Mutating a nanobody against GspS-beta

The target is GspS-beta, a pilot lipoprotein of the type II secretion system from Thaumasiovibrio. The binding site spans several strands and the neighboring helices and loops.

Target sequence: MMKKTLTAILGVALLAGCASTSESDANLLAADRAEQLSRLMPLDIDKYKFVRAQSRDAVVLIEVLYGGGSKLAPSQMLAQSVINFCKDPSLRDVMGKGVHYAVTIRDIRGRPIAEQLVNEQACQQVAL

Starting nanobody: QVQLQESGGGLVQAGGSLRLSCAASGRLFSYHAMGWFRKAPGKEREFVAAINASGSVTYYADSVKGRFAFSRDNAKNTVYLQMNSLKPEDTAVYYCVAANVFTDLMPNEELYDYWGQGTQVTVSS

Backbone model:
């Protein structure tokens, strides 16, 4: 079963992205997006636990914990996440407005074991 | 979009040291994994080292482990490769590289989307 529950998080898209008019719109969009994602966490997808979303400048920082046991290794999970982020209209829309996602998978000791930057450029490179 | 410029290459005697630098352009430097590859005449291009976005995790090729140290200064948008105990076999063009991903697969050059022009290191015996 390869269902991506992150896609369901975006049913609240009506609140995102419509109110900002500042010169740093991407920073405000990233902060708003991080807040929306954070309210849905913790969120389990397979054996990966999405535990926190924060923003820094125009980057949404997503923290994922992984203790093992998935058939998808961390590198494969991140590769799949790029595809899913690029195909989801709400996640993709803010990337077109200058927002970036930085996904970090950490082991149970908190050590980073895989990292992925996802943005409009990455989506264009995978032809999605 | 990342643009990379290497410096610090040159001629050095065996047993000597050099420090390579790579200056990166772009506002998102601190979110990219960085690496070094090298190409010697008549040999395939080979992985040297990789470092994650924060600088907290590094990987080295076995041939350089213990002799080379890879570090980054995200405030200056720069990475450094300290090369000690240099051998004639280290003679190569060294390329600074950047990727949108960091995993245990970093020796795979296909992960790196951005490549510098290269800097020559020559180790004389």
């Amino acid at each position: 079963m390869m269902k991506k529950t992150l896609t369901a998080i975006l049913g609240v898209a009506l609140l995102a992205g419509c109110a900002s008019t500042s010169e740093s719109d991407a920073n405000l969009l990233a902060a708003d997006r991080a807040e929306q994602l954070s309210r849905l966490m913790p969120l389990d997808i397979d054996k990966y636990k999405f535990v926190r979303a924060q923003s820094r400048d125009a980057v949404v920082l997503i923290e994922v914990l992984y203790g093992g046991g998935s058939k998808l290794a961390p590198s494969q999970m991140l590769a799949q996440s790029v595809i899913n982020f690029c195909k989801d209209p709400s996640l993709r829309d803010v990337m077109g407005k200058g927002v970036h996602y930085a996904v970090t998978i950490r082991d149970i000791r908190g050590r980073p074991i895989a990292e992925q930057l996802v943005n409009e450029q990455a989506c264009q490179q995978v032809a999605l | 979009q990342v643009q990379l410029q290497e410096s610090g290459g040159g001629l050095v005697q065996a047993g000597g040291s050099l420090r390579l630098s790579c200056a990166a352009s772009g506002r998102l430097f601190s979110y990219h994994a960085m690496g070094w590859f090298r190409k010697a005449p008549g040999k395939e291009r080979e992985f040297v080292a990789a470092i994650n976005a924060s600088g907290s995790v590094t990987y080295y090729a076995d041939s350089v482990k213990g002799r080379f140290a890879f570090s980054r200064d995200n405030a200056k948008n720069t990475v450094y490769l300290q090369m000690n105990s240099l051998k004639p076999e280290d003679t190569a063009v060294y390329y600074c590289v950047a990727a949108n991903v960091f995993t245990d697969l970093m020796p795979n050059e296909e992960l790196y989307d951005y490549w510098g022009q290269g800097t020559q290191v020559t180790v004389s015996s």

All structures and effects here are computed predictions, and none has been checked by experiment. Numbering runs sequentially along each chain, not by an antibody scheme. Residues belong to the nanobody unless marked as the target's. Each variant is built on and compared with the template, the best design so far.

1. What does Ala53Met/Asn100Asp/Phe102Met do, across CDR2 and CDR3? Result: Computed binding is about level, so the template stays. The backbone hydrogen bonds to target Glu115, Gln116 and Leu117 persist. Met53 adds packing on target Glu115 and Gln116, Asp100 adds a hydrogen bond to that glutamine, and Met102 lies along target residues 112 to 115. Gains and losses may cancel.

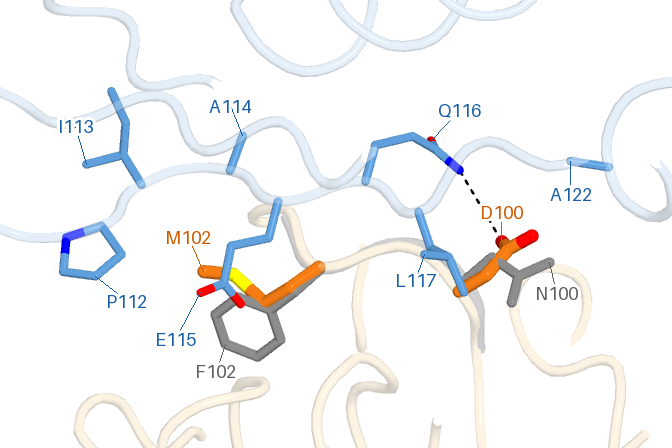
Asn100Asp and Phe102Met beside target Pro112 to Leu117, with old side chains gray, new ones orange and target residues blue. Only one of the repeated predictions is pictured each time, with dashes for its possible hydrogen bonds; the text goes by what most predictions agree on, which may be fewer bonds.

2. How does Val57Phe in CDR2 fare? Result: It is predicted to bind more weakly and is dropped. Valine rests against target Pro112, whereas phenylalanine finds no lasting contact, perhaps because the ring is too large to settle there.

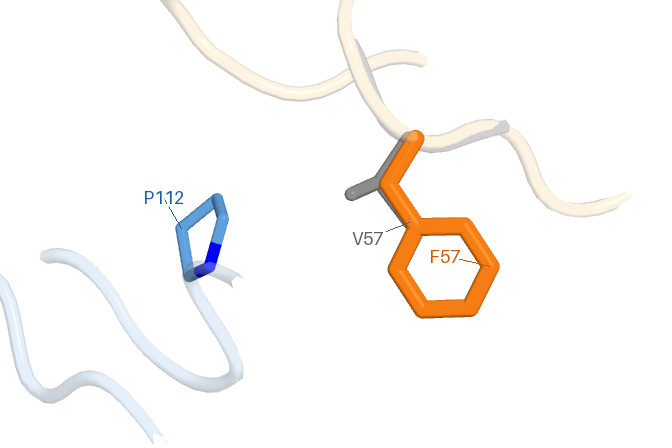
Val57Phe with target Pro112.

3. What follows from Phe102Asn in CDR3? Result: Computed binding falls sharply, and the mutation is discarded. Phe102 packs on target Glu115 and pairs with its backbone. The variant has no reliable bound arrangement, suggesting that a small polar group cannot replace the ring's support.

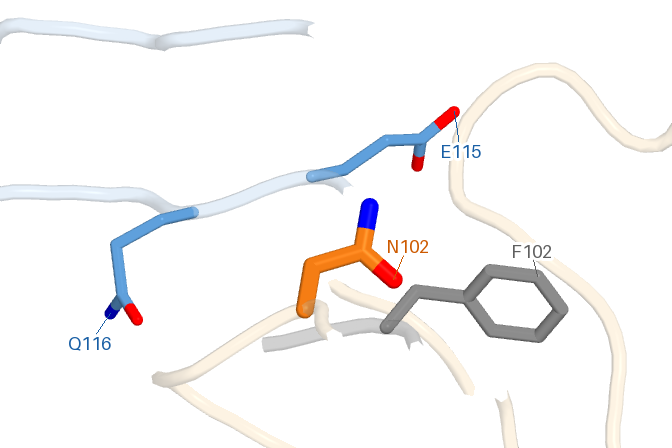
Phe102Asn overlaid on the template's pose, with target Glu115 and Gln116.

4. What about Val101Leu, also in CDR3? Result: This is computed to be strongly unfavorable, so valine stays. Val101 packs on target Gln116, between residues that bond to the target's backbone. With leucine the complex is uncertain, and its differently placed branch may fit poorly.

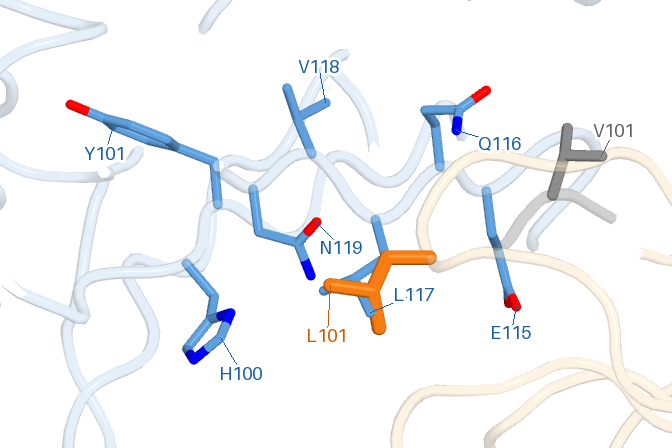
Val101Leu overlaid on the template's pose, with target Glu115 to Asn119.

5. How does Leu105Pro in CDR3 compare? Result: It is predicted to bind far more weakly and is set aside. Leu105 only grazes target Ser75, yet the variant cannot be placed with confidence. Proline restricts the backbone and may distort the loop.

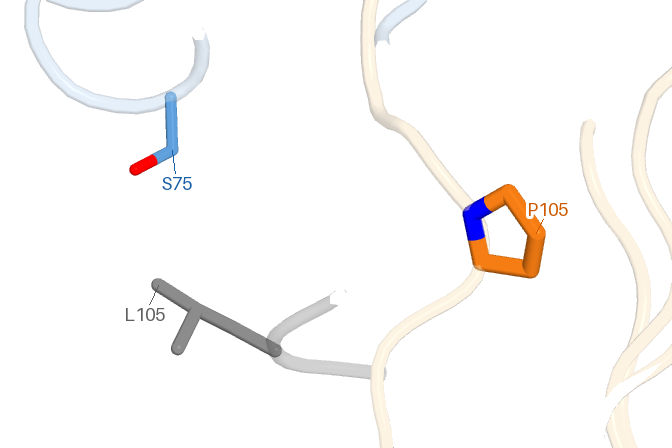
Leu105Pro overlaid on the template's pose, with target Ser75.

6. What does Asn52Gly do in CDR2? Result: Computed binding drops steeply, and asparagine is retained. Asn52 packs against target Glu115 and hydrogen bonds to it. Glycine has no side chain to do either, which may explain why no dependable pose emerges.

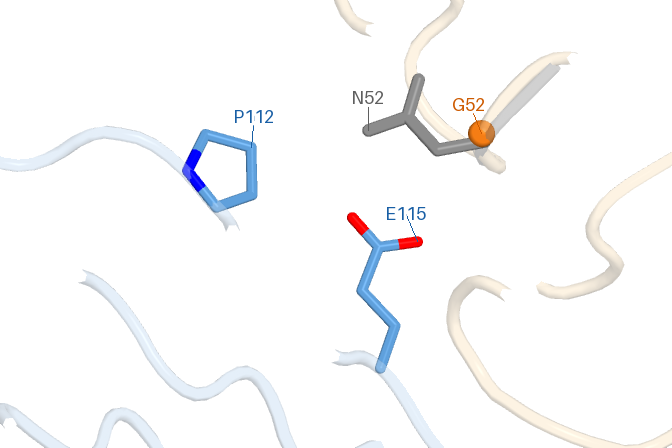
Asn52Gly overlaid on the template's pose, with target Pro112 and Glu115.

7. What is the effect of His32Leu in CDR1? Result: Computed binding goes up, and this variant becomes the template. Histidine packs on target Leu117, while leucine hardly reaches it, so the contacts do not explain the gain.

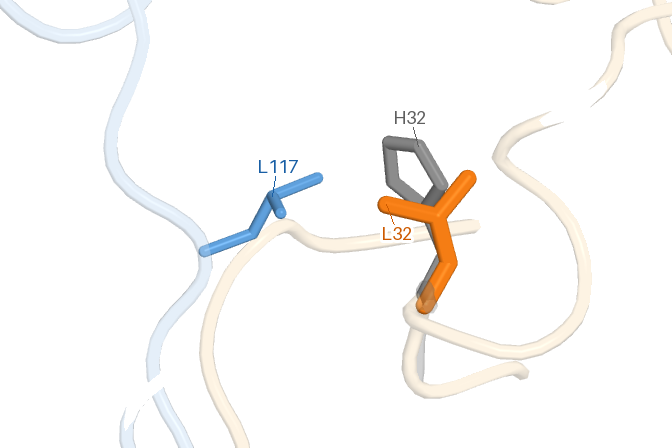
His32Leu with target Leu117.

8. How does Ala53Met/Asn100Tyr/Leu105Glu fare, across CDR2 and CDR3? Result: It is predicted to bind more tightly, and all three mutations carry forward. Tyr100 keeps the backbone bonds to target Gln116 and Leu117 and extends its packing to the target's helical Gln121 and Ala122. Met53 packs on target Glu115 and Glu105 hydrogen bonds to target Ser75, while Tyr114 loses its bond to target Gln121. No single mutation can be given the credit.

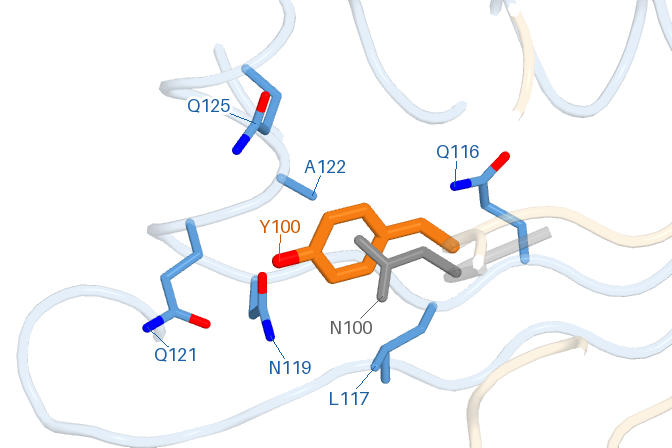
Asn100Tyr with target Gln116, Leu117, Gln121 and Ala122.

9. What comes of Tyr31Phe/Phe102Gly/Asp113Phe, in CDR1 and CDR3? Result: The set is computed to be very unfavorable and is dropped. Phe31 keeps tyrosine's packing and adds target Leu61, Gly102 still pairs with target Glu115, and Phe113 still meets target Gln125. Val57 leaves target Pro112. Glycine may loosen CDR3, but the cause is not isolated.

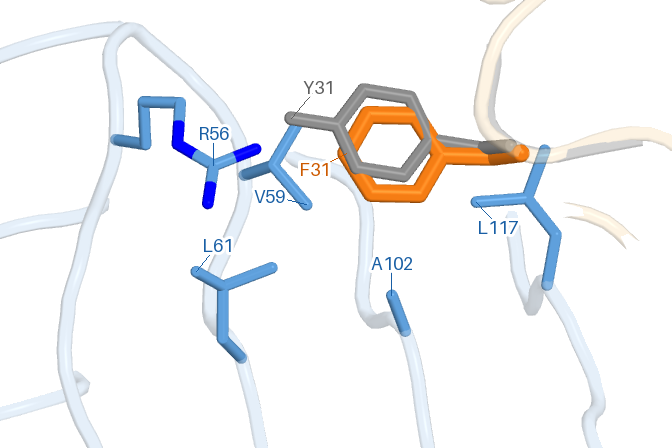
Tyr31Phe with target Val59, Leu61, Ala102 and Leu117.

10. What does Tyr31Val do in CDR1? Result: Computed binding goes down, so tyrosine stays. Valine touches the same target residues, Val59, Ala102 and Leu117, but probably covers this nonpolar patch less fully. New hydrogen bonds from Tyr100 and Tyr114 to target Gln121 do not compensate.

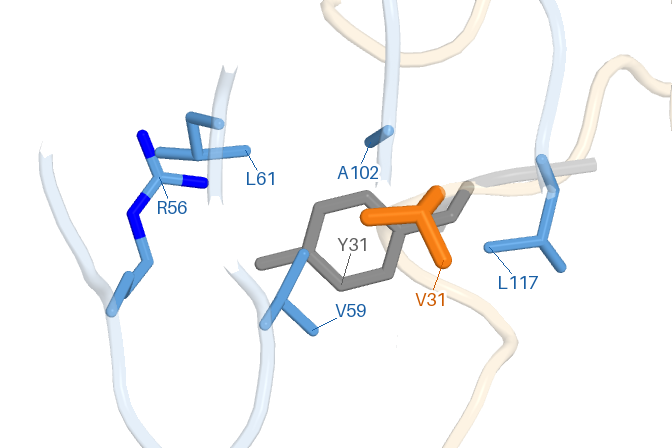
Tyr31Val with target Val59, Ala102 and Leu117.

11. What happens with Asp113Lys in CDR3? Result: Predicted binding hardly moves, and the template stands. Either side chain packs on target Gln125, which is uncharged, so charge seems to matter little here. Tyr31 gains a hydrogen bond to target Arg56 without evident benefit.

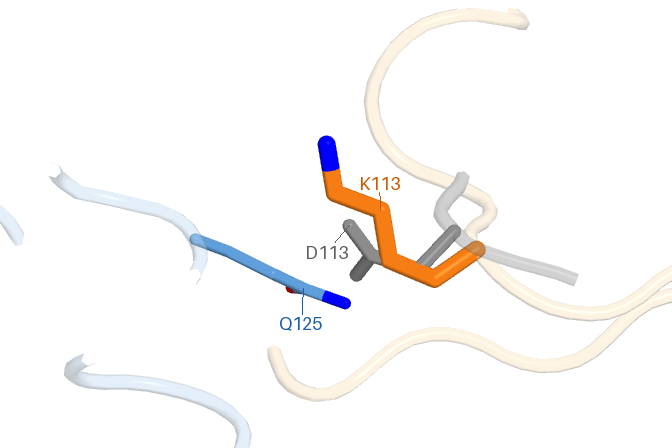
Asp113Lys with target Gln125.

12. And Glu105Asp in CDR3? Result: The change is computed to be roughly neutral, and glutamate remains. The shorter aspartate loses the hydrogen bond to target Ser75, suggesting that this bond contributes little.

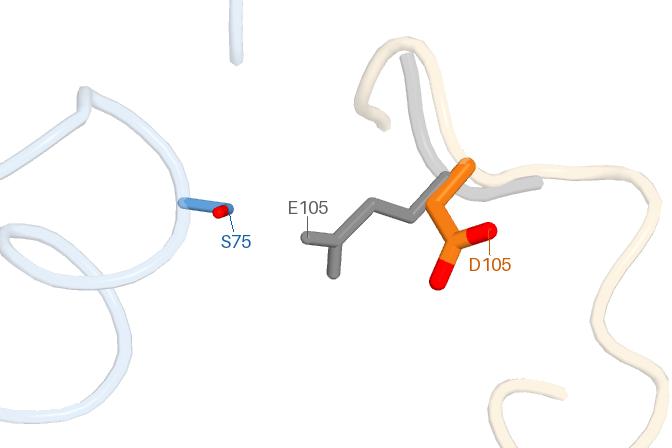
Glu105Asp with target Ser75.

13. How does Met53Trp in CDR2 compare? Result: The mutation is computed to be favorable and joins the template. Tryptophan keeps the backbone bond and packing at target Glu115 and also reaches target Ala102, Gln116 and Leu117. Its broad ring plausibly covers the strands well enough to outweigh the contacts lost by Leu28 and Val57.

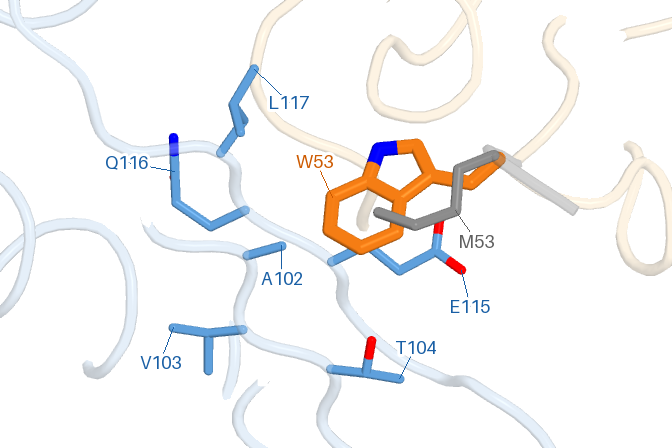
Met53Trp with target Ala102, Glu115, Gln116 and Leu117.

14. What does Phe102Met do alone in CDR3? Result: The variant is predicted to bind more weakly and is not kept. Methionine preserves the backbone pairing and adds packing on target Ala114 and Glu115, so the contacts do not account for the loss. The rigid ring may hold the loop in shape better.

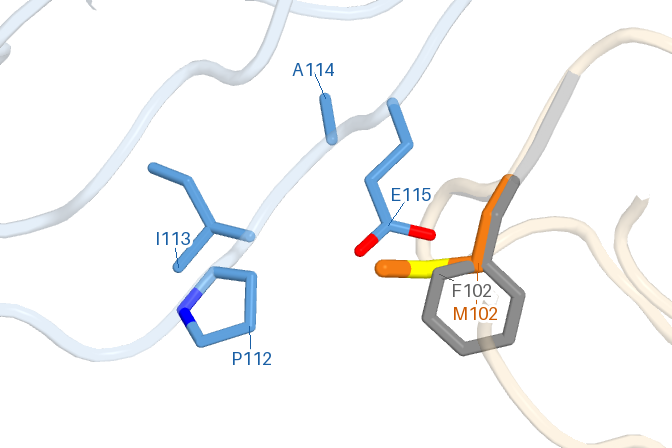
Phe102Met with target Pro112 to Glu115.

15. What follows from Tyr100Arg in CDR3? Result: Computed binding goes down, and tyrosine stays. Arginine retains the backbone bonds but trades packing on target Gln121 for a hydrogen bond to target Gln125, which Asp113 no longer touches. A flat ring seems to suit this spot better than a flexible, charged chain.

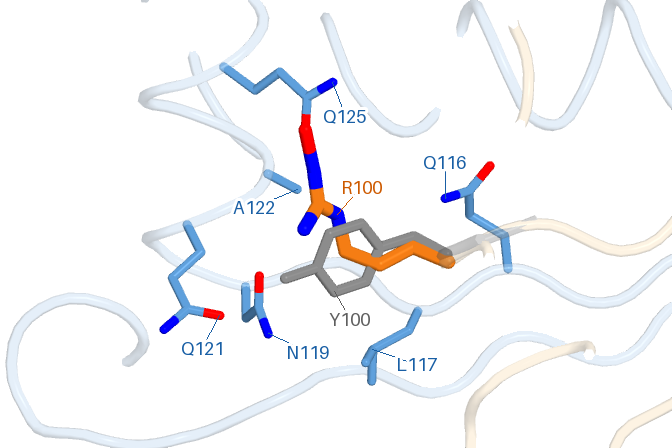
Tyr100Arg with target Leu117, Gln121, Ala122 and Gln125.

16. How does Tyr31Ser in CDR1 fare? Result: Much weaker binding is predicted, so it is discarded. Serine keeps contact with target Leu117 but loses target Val59, Leu61 and Ala102. Together with the valine variant, this suggests that the patch needs a large nonpolar surface over it.

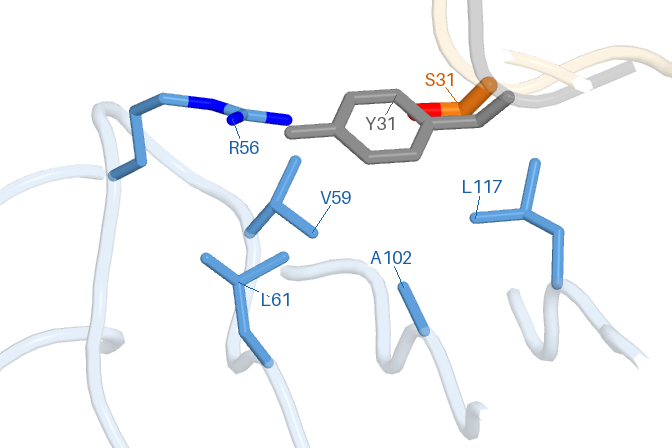
Tyr31Ser with target Val59, Leu61, Ala102 and Leu117.

17. What is the effect of Asn52Leu in CDR2? Result: It is computed to be highly unfavorable, and asparagine remains. Leucine packs on target Pro112 and Glu115 but cannot hydrogen bond through its side chain. Neighboring Trp53 also changes how it bonds to target Glu115 and loses target Leu117. As with glycine, the missing amide is a likely cause.

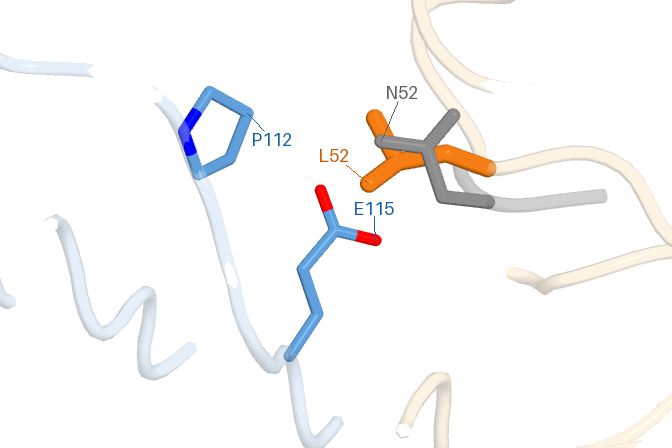
Asn52Leu with target Pro112 and Glu115.

18. What does Val101Met do in CDR3? Result: Computed binding is essentially unchanged, so valine stays. Methionine keeps the packing on target Gln116 and extends to target Ser75, Leu78 and Ala79. Since this unbranched chain is tolerated, leucine's difficulty is probably one of shape more than size.

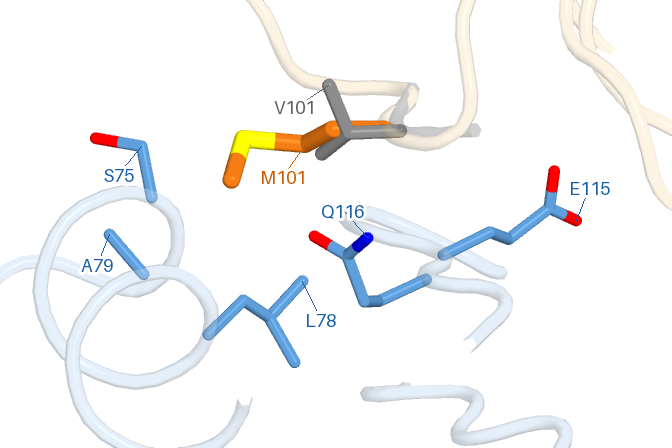
Val101Met with target Ser75, Leu78, Ala79 and Gln116.

The best design is variant 13, which differs from the start by His32Leu/Ala53Trp/Asn100Tyr/Leu105Glu. It is predicted to bind far more tightly than the starting nanobody, with a confidently modelled interface.

Final nanobody: QVQLQESGGGLVQAGGSLRLSCAASGRLFSYLAMGWFRKAPGKEREFVAAINWSGSVTYYADSVKGRFAFSRDNAKNTVYLQMNSLKPEDTAVYYCVAAYVFTDEMPNEELYDYWGQGTQVTVSS

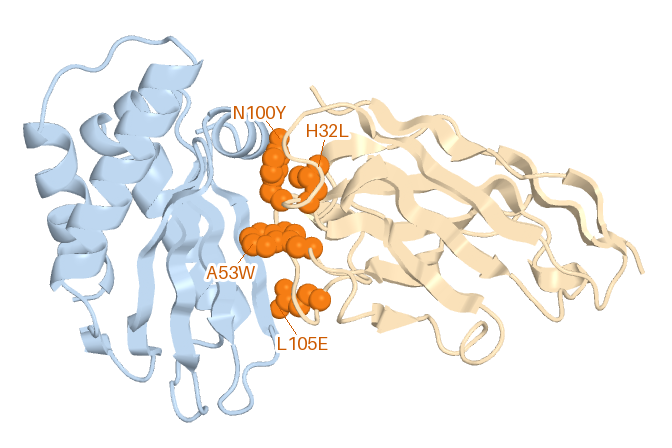
The final complex, with the target pale blue, the nanobody pale orange and side chains that differ from the start as orange spheres.

The predictions favor a binder anchored on the target strand from Glu115 to Leu117, through backbone hydrogen bonds at nanobody positions 53, 100 and 102 and the amide of Asn52. Around this anchor they favor aromatic side chains: Tyr31 over the nonpolar patch at target Val59, Leu61, Ala102 and Leu117, Trp53 across the strands, Tyr100 against the helix at target Gln121 and Ala122, and phenylalanine at 102. They also prefer leucine to histidine at 32 and valine to phenylalanine at 57. Position 101 accepts valine or methionine, 105 either acidic residue, and 113 either charge.

The predictions disfavor small residues at 31, glycine or leucine at 52, arginine at 100, leucine at 101, asparagine or methionine at 102, and proline at 105. Extra contacts alone do not reliably raise computed binding.